# Side-chain edits in a minibinder against an Acinetobacter transposase

The target was a transposase from Acinetobacter: MYREKLNPHSLTAQKQRQAIQTWYEPALRVLNELLAEAQQNLRQRRYNEANAAVPRHKFKEQLQRRFRIQWALINDIEKSLLNADKIEMMGGYIKPKAGEQ

The starting minibinder was: MSLLKQIEKESKKFIKKLEKLGFKASFKVKEEDGVIALFFWVEELPNEPFLAVAIKDKKVEVIGQKPVENGKKMDKEAKKFIKELEKIVKSN

Backbone model:
């Protein structure tokens, strides 16, 4: 089976971005579930739940477990979400931007 | 003494207090992109920090705390620790 060879760097990069973007909604859903747990824990301890964030590795492990996707794809999804300004990172923790909760 | 060294010193005091309460604890400090992050583990909850703190723009924010079995006194010590961190950060 032969692969098409049209401008392969541009086409490949475009296809990869499109494929990764299909993961935004399900990945953010997972992140928001983990955030809700973090918020509950802070609330129960009378901390400000608005400050809640999720350990980066916990988010990535949940993506792997739930969707059975490879770690390389998970890293690309995370990087793409960051570059698209849909999440923010703080020293190994992450949280969704306000419009994505 | 630098801000980071003061934070490490206070974190070690907190660890010792947790040890007196019967918890074997450890911590890690990271500084990245203008944020100092503190993470604390206990052996009873090894897979995730029981306390995570972000320090940015002279603010100390608890971003995560997991319940720990028999942890009421630990929770009280954590709140005292956060207040001491706030004093340290405000002074710098």
């Amino acid at each position: 089976m032969y692969r098409e060879k049209l401008n392969p760097h541009s086409l490949t990069a475009q296809k990869q971005r499109q494929a990764i973007q299909t993961w935004y909604e399900p990945a953010l859903r997972v992140l928001n579930e983990l955030l809700a747990e973090a918020q509950q824990n802070l609330r129960q301890r009378r901390y400000n739940e608005a400050n809640a964030a999720v350990p980066r590795h916990k988010f990535k492990e949940q993506l792997q477990r739930r969707f059975r996707i490879q770690w390389a794809l998970i890293n690309d999804i995370e990087k793409s979400l960051l570059n698209a300004d849909k999440i923010e990172m703080m020293g190994g923790y992450i949280k969704p931007k306000a419009g994505e909760q | 003494m630098s801000l980071l060294k003061q934070i490490e010193k206070e974190s070690k005091k907190f660890i010792k207090k947790l040890e007196k309460l019967g918890f074997k604890a450890s911590f890690k400090v990271k500084e990245e992109d203008g944020v100092i992050a503190l993470f604390f583990w206990v052996e009873e909850l090894p897979n995730e920090p029981f306390l995570a703190v972000a320090i940015k723009d002279k603010k100390v924010e608890v971003i995560g705390q997991k319940p720990v079995e028999n942890g009421k006194k630990m929770d009280k010590e954590a709140k005292k620790f956060i207040k001491e961190l706030e004093k340290i950060v405000k002074s710098n």

All structures and effects on binding described here were computed rather than measured.

## Trial 1: A37T and A78F

Binder A37, on strand 2, had no steady target contact, and A78, on helix 2, only grazed target Y47. Together, A37T and A78F were predicted to destabilize the complex greatly, and the starting design was retained. The variant could not be placed reliably on the target, so no contacts explained the loss.

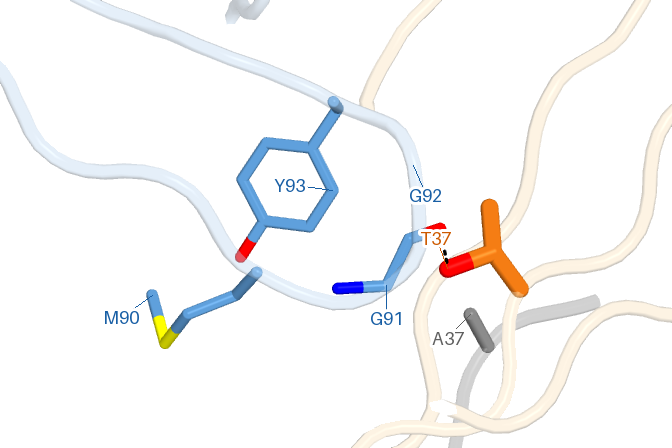
A37T is shown near target M90, G91 and Y93, with the old side chain gray, the new one orange and target residues blue. In every panel, a dashed line is a polar contact in that particular model; the description keeps to bonds found in a majority of the models.

## Trial 2: V62I and N70D

Binder V62, on strand 4, rested against target Y47, while loop residue N70 had no steady partner. Following V62I and N70D, the binder was expected to bind far less tightly, and both edits were dropped. Its position on the target was uncertain, and neither edit could be blamed alone.

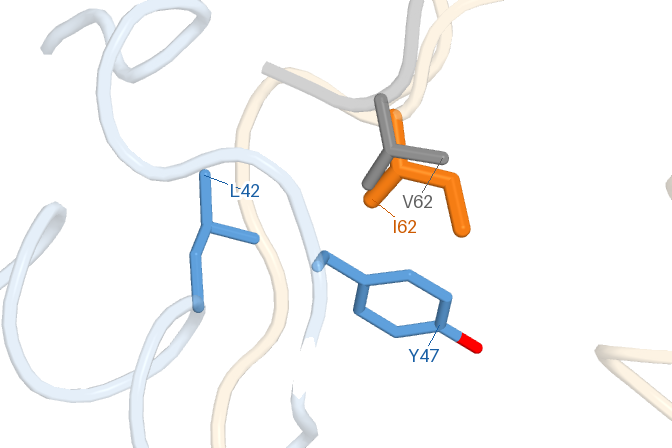
V62I is shown beside target L42 and Y47.

## Trial 3: A52Q and I63Y

Binder A52, on strand 3, touched target Y93. Binder I63, on strand 4, lay against target N51, A53 and Y93 and shared a backbone hydrogen bond with A53. When A52Q and I63Y were introduced, predicted binding weakened sharply, and the pair was discarded. No dependable arrangement emerged, although the larger side chains may have crowded the space around target Y93.

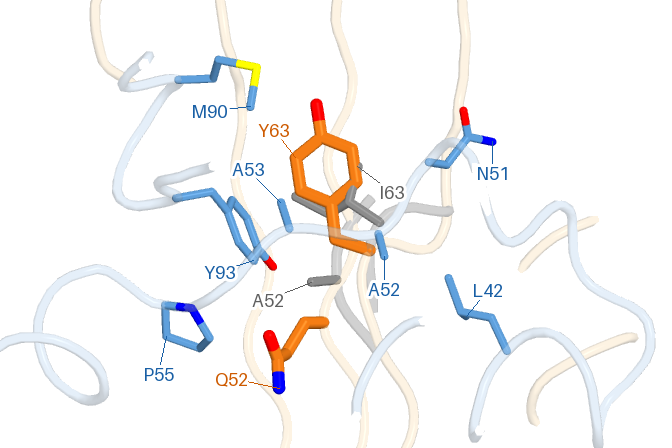
I63Y and A52Q are shown among target N51, A53, P55 and Y93.

## Trial 4: I63V and Q65A

I63V shortened the side chain facing target N51, A53 and Y93, while Q65A removed a strand 4 glutamine that leaned on target R45. The pair stabilized the modelled complex and gave the best design so far.

Binder V63 lost its packing against target A53 but kept the backbone bond. A65 met target Y47, and binder P67 reached target R45. Smaller side chains may have let the strand settle differently, but their contributions were not separated.

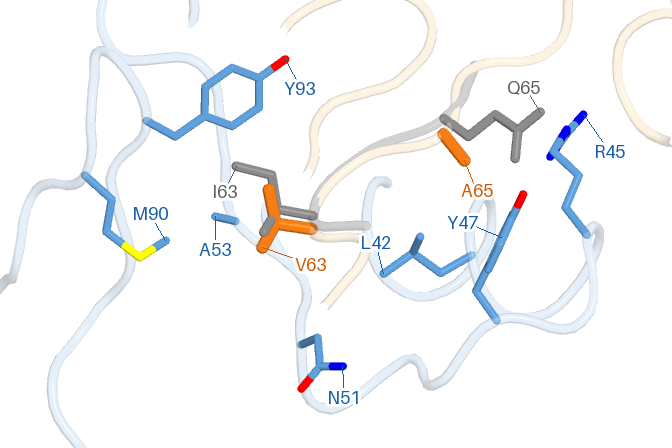
I63V and Q65A are shown with target R45, Y47, N51, A53 and Y93.

## Trial 5: V63I and K79W

Binder V63 touched target N51 and Y93. K79, on the binder's helix 2, lay against target Y47 and hydrogen-bonded to the backbone of target R45 and R46. Following V63I and K79W, the binder was predicted to bind more tightly, and both edits were carried forward.

The restored I63 regained its packing against target A53. W79 gave up the lysine's hydrogen bonds but stayed against target Y47, now joined by binder I82, while binder V62 reached target L42. Fuller nonpolar packing probably helped, though the credit belonged to the pair.

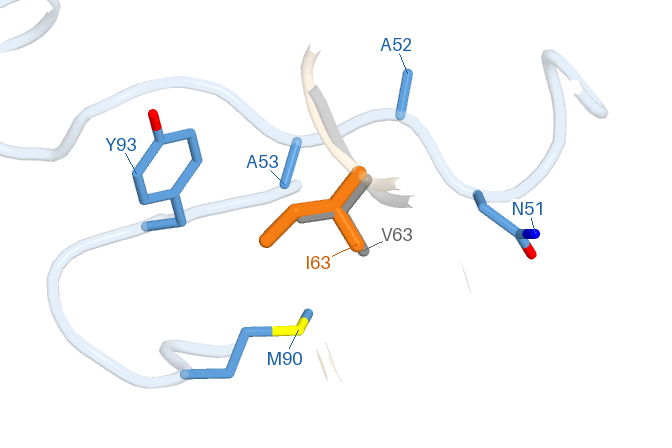
V63I is shown with target N51, A53 and Y93.

## Trial 6: G64V and I82W

Binder G64, on strand 4, lightly brushed target L42, and I82, on helix 2, contacted target Y47. With G64V and I82W introduced, predicted binding weakened, and neither was kept.

V64 reached target Y93 and W82 still met target Y47, but binder F39, E48 and A52 lost their packing against target G91, P55 and Y93, respectively. The added bulk may have shifted the binder, so that a local gain cost contacts elsewhere.

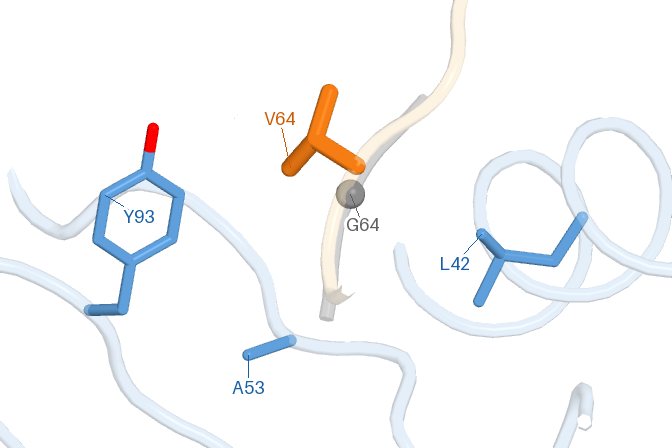
G64V is shown with target L42, A53 and Y93.

## Trial 7: E61H

Binder E61, on strand 4, sat against target N51. E61H left the computed stability of the complex essentially unchanged and was not adopted. Histidine touched the same asparagine, suggesting that this contact did not require a negative charge.

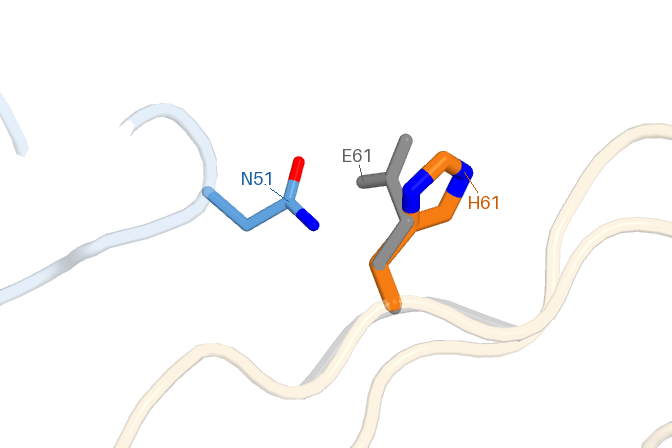
E61H is shown beside target N51.

## Trial 8: A37Y

A37Y placed a large aromatic side chain on strand 2, where alanine made no lasting target contact. Following this edit, the binder was expected to bind more tightly, and it became the best design so far.

Y37 lay against target M90 and G91. On binder strand 1, K30 now touched target G91 and E32 hydrogen-bonded to its backbone, while binder F39 lost contact with it. Glycine leaves its backbone accessible to a flat ring, so tyrosine plausibly extended the interface here. The gain could be assigned to this single edit.

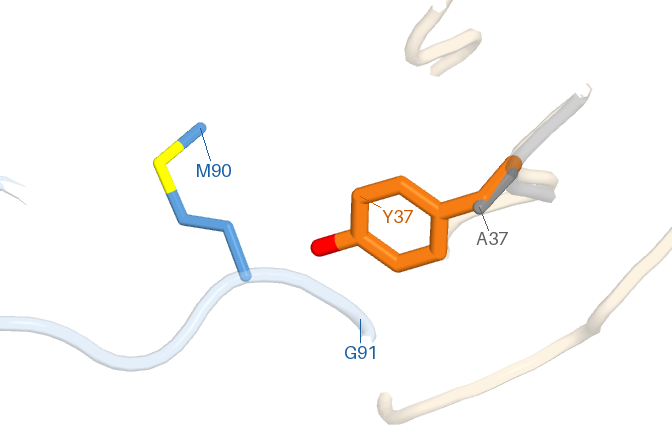
A37Y is shown with target M90 and G91.

## Trial 9: K30R and Y37I

Binder K30 touched target G91, and Y37 covered target M90 and G91. When K30R and Y37I were introduced, modelled binding weakened, and both were rejected.

I37 held on to target M90 alone, and R30 only skimmed target G91 and G92. Because the charge at binder position 30 was conserved, poorer coverage of the glycine loop was a likely cause, through either edit or both.

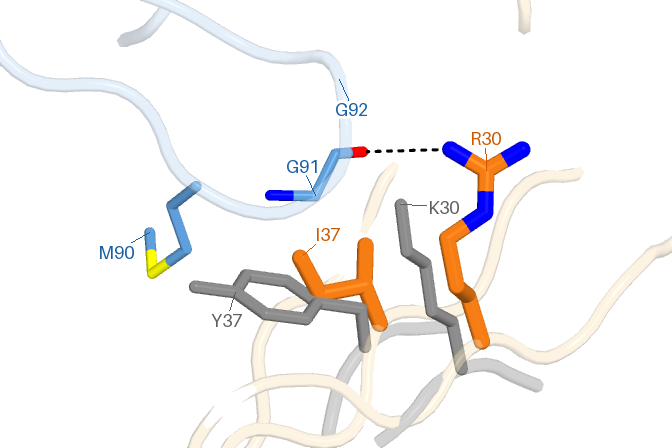
Y37I and K30R are shown with target M90, G91 and G92.

## Trial 10: V62I and A78R

Binder V62 nestled against target L42 and Y47, while A78 made only glancing contact with that tyrosine. V62I with A78R destabilized the predicted complex and was set aside.

I62 lost target L42, and binder I63 and I82 lost packing against target A53 and Y47, respectively. R78 also brought a positive charge close to target R45. Repulsion, poorer fit or both could have been responsible. Enlarging binder position 62 or 78 had accompanied losses before, but neither was tested alone.

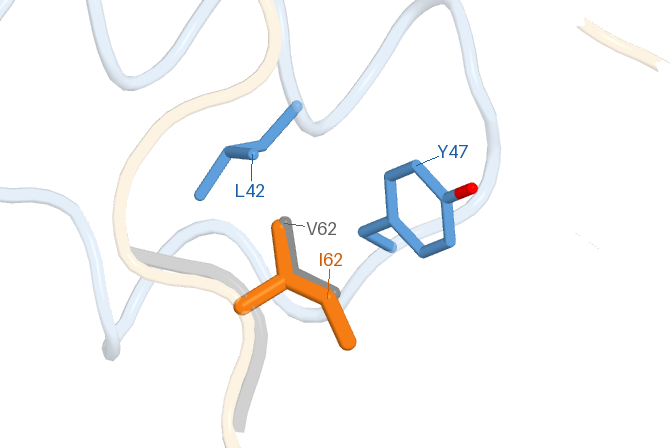
V62I is shown with target L42 and Y47.

## Trial 11: K66A and D75S

Binder K66, on strand 4, lay near the like-charged target K58, and D75, on helix 2, formed a salt bridge with target R45. Following K66A and D75S, the binder was predicted to bind about as tightly as the best design so far, which was retained.

Both new side chains made only faint contact, and binder P67 lost target R45. Meanwhile, binder N47 and W79 gained hydrogen bonds to target H57 and R45, respectively, and binder F39 regained target G91. These gains and the relief of repulsion may have offset the lost salt bridge.

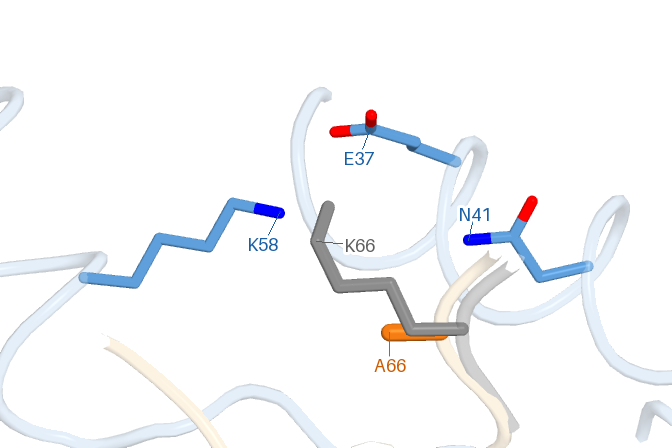
K66A is shown with target E37, N41 and K58.

## Trial 12: E61S and W79E

Binder E61 touched target N51, while W79 engaged target Y47 through packing and a backbone hydrogen bond. With E61S and W79E introduced, predicted binding stayed about the same, and the pair was not kept.

S61 still met target N51, but E79 scarcely reached target Y47. The contacts did not explain this tolerance, which cautioned against treating the tryptophan as essential.

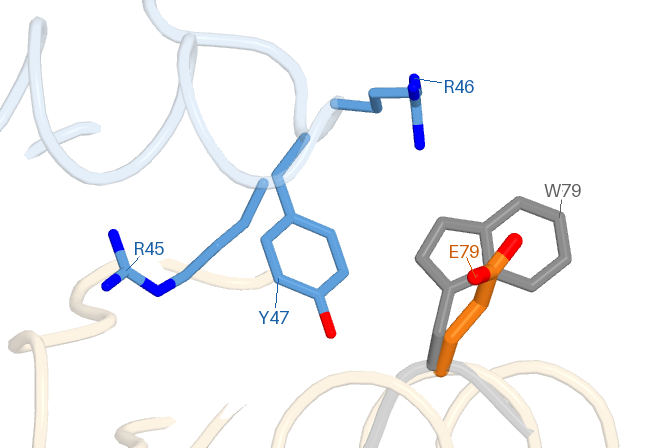
W79E is shown with target R45, R46 and Y47.

## Trial 13: Y37F and A65I

Binder Y37 rested on target M90 and G91, and A65 on target Y47. Y37F and A65I left the modelled complex about as stable as before and were not carried forward.

F37 preserved the tyrosine's contacts, suggesting that the ring mattered more than the hydroxyl. I65 added target N41, L42 and R45 to its partners, but binder I63 and P67 lost packing against target A53 and R45, respectively, perhaps cancelling any benefit.

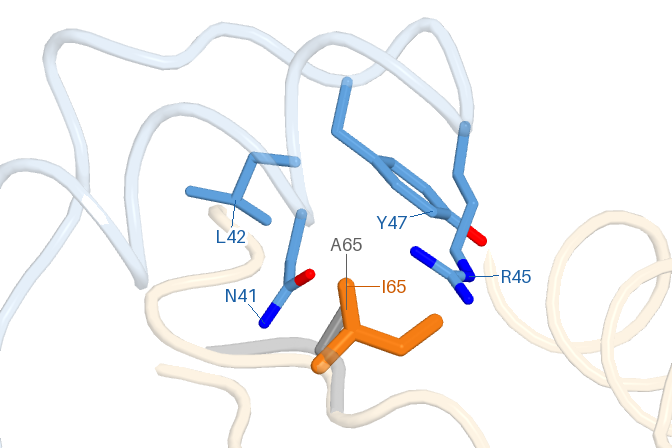
A65I is shown with target N41, L42, R45 and Y47.

## Trial 14: E61D

E61D shortened the acidic side chain lying against target N51. Following this edit, the binder was expected to bind about as tightly as before, so glutamate remained. D61 added a hydrogen bond to that asparagine, which may merely have replaced bonds to water.

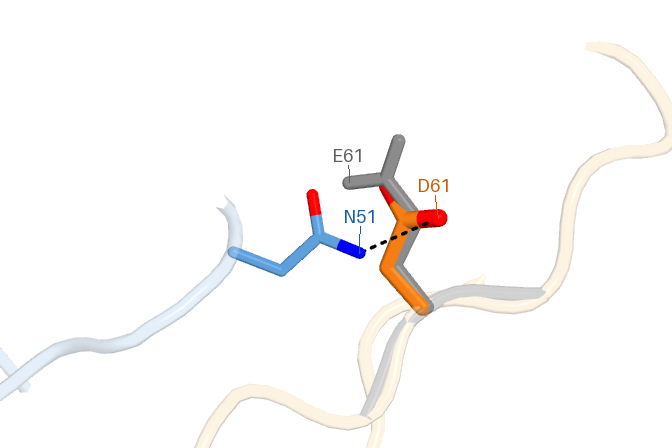
E61D is shown beside target N51.

## Trial 15: A65I

A65I, this time alone, enlarged the binder side chain touching target Y47. When it was introduced, computed binding stayed about the same, and alanine was retained.

I65 contacted target N41, L42, R45 and Y47, with a backbone hydrogen bond to N41. Binder K66 gained a salt bridge with target E37, while binder P67 again lost target R45. The richer contacts brought no clear advantage, for reasons the structure did not reveal.

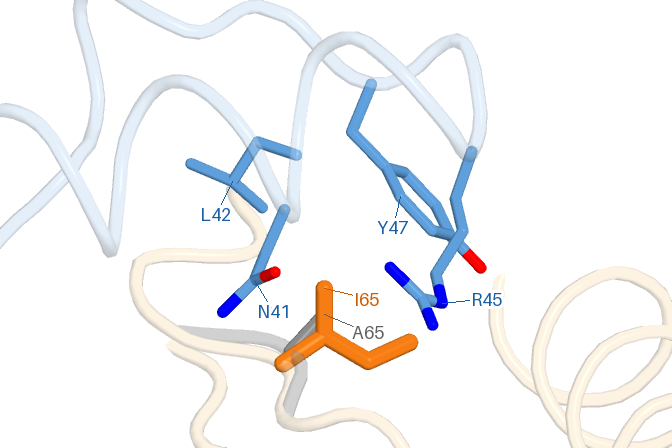
A65I is shown among target N41, L42, R45 and Y47.

## Trial 16: E48Q and E61R

Binder loop residue E48 touched target P55 and formed a salt bridge with target K58, while E61 met target N51. E48Q and E61R left the predicted stability of the complex roughly unchanged, and neither was adopted.

Both new side chains kept their packing partners, and binder F39 regained target G91. The salt bridge disappeared, so it probably contributed little or its loss was compensated.

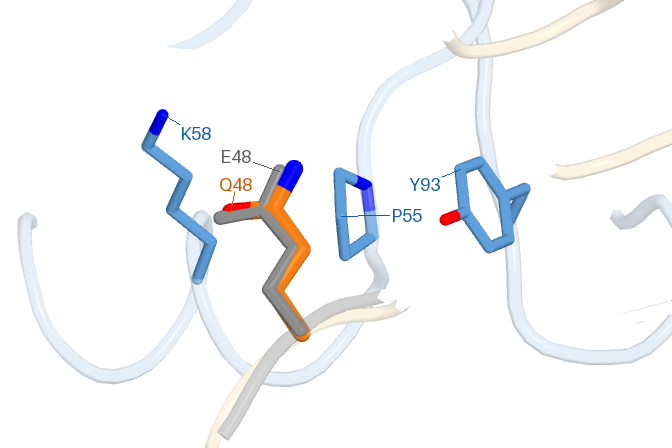
E48Q is shown with target P55, K58 and Y93.

## The final design: A37Y, Q65A and K79W

The best design overall came from trial 8 and was predicted to bind far better than the start, with a confidently modelled interface. Its sequence was: MSLLKQIEKESKKFIKKLEKLGFKASFKVKEEDGVIYLFFWVEELPNEPFLAVAIKDKKVEVIGAKPVENGKKMDKEAWKFIKELEKIVKSN

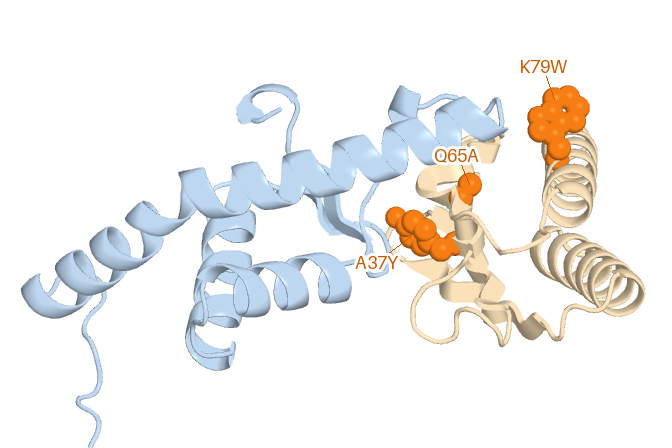
The whole final complex is shown with the target pale blue, the binder pale orange and side chains that differ from the start as orange spheres.

The predictions favored an interface built around binder strand 4, with I63 bonded to the backbone of target A53 and V62 fitted against target L42 and Y47. Binder A65, W79 and I82 also surrounded target Y47, while binder F39, A52 and I63 met target Y93. The clearest preference was for an aromatic ring at binder position 37, covering target M90 and G91.

Binder position 61 accepted varied polar side chains, position 65 took alanine or isoleucine, and W79 and the salt bridges from E48 and D75 were replaceable in paired edits. The variants to avoid, as predicted from paired edits only, added bulk at binder positions 52, 62, 63, 64, 78 or 82, placed a positive charge at 78 near target R45, or uncovered target G91.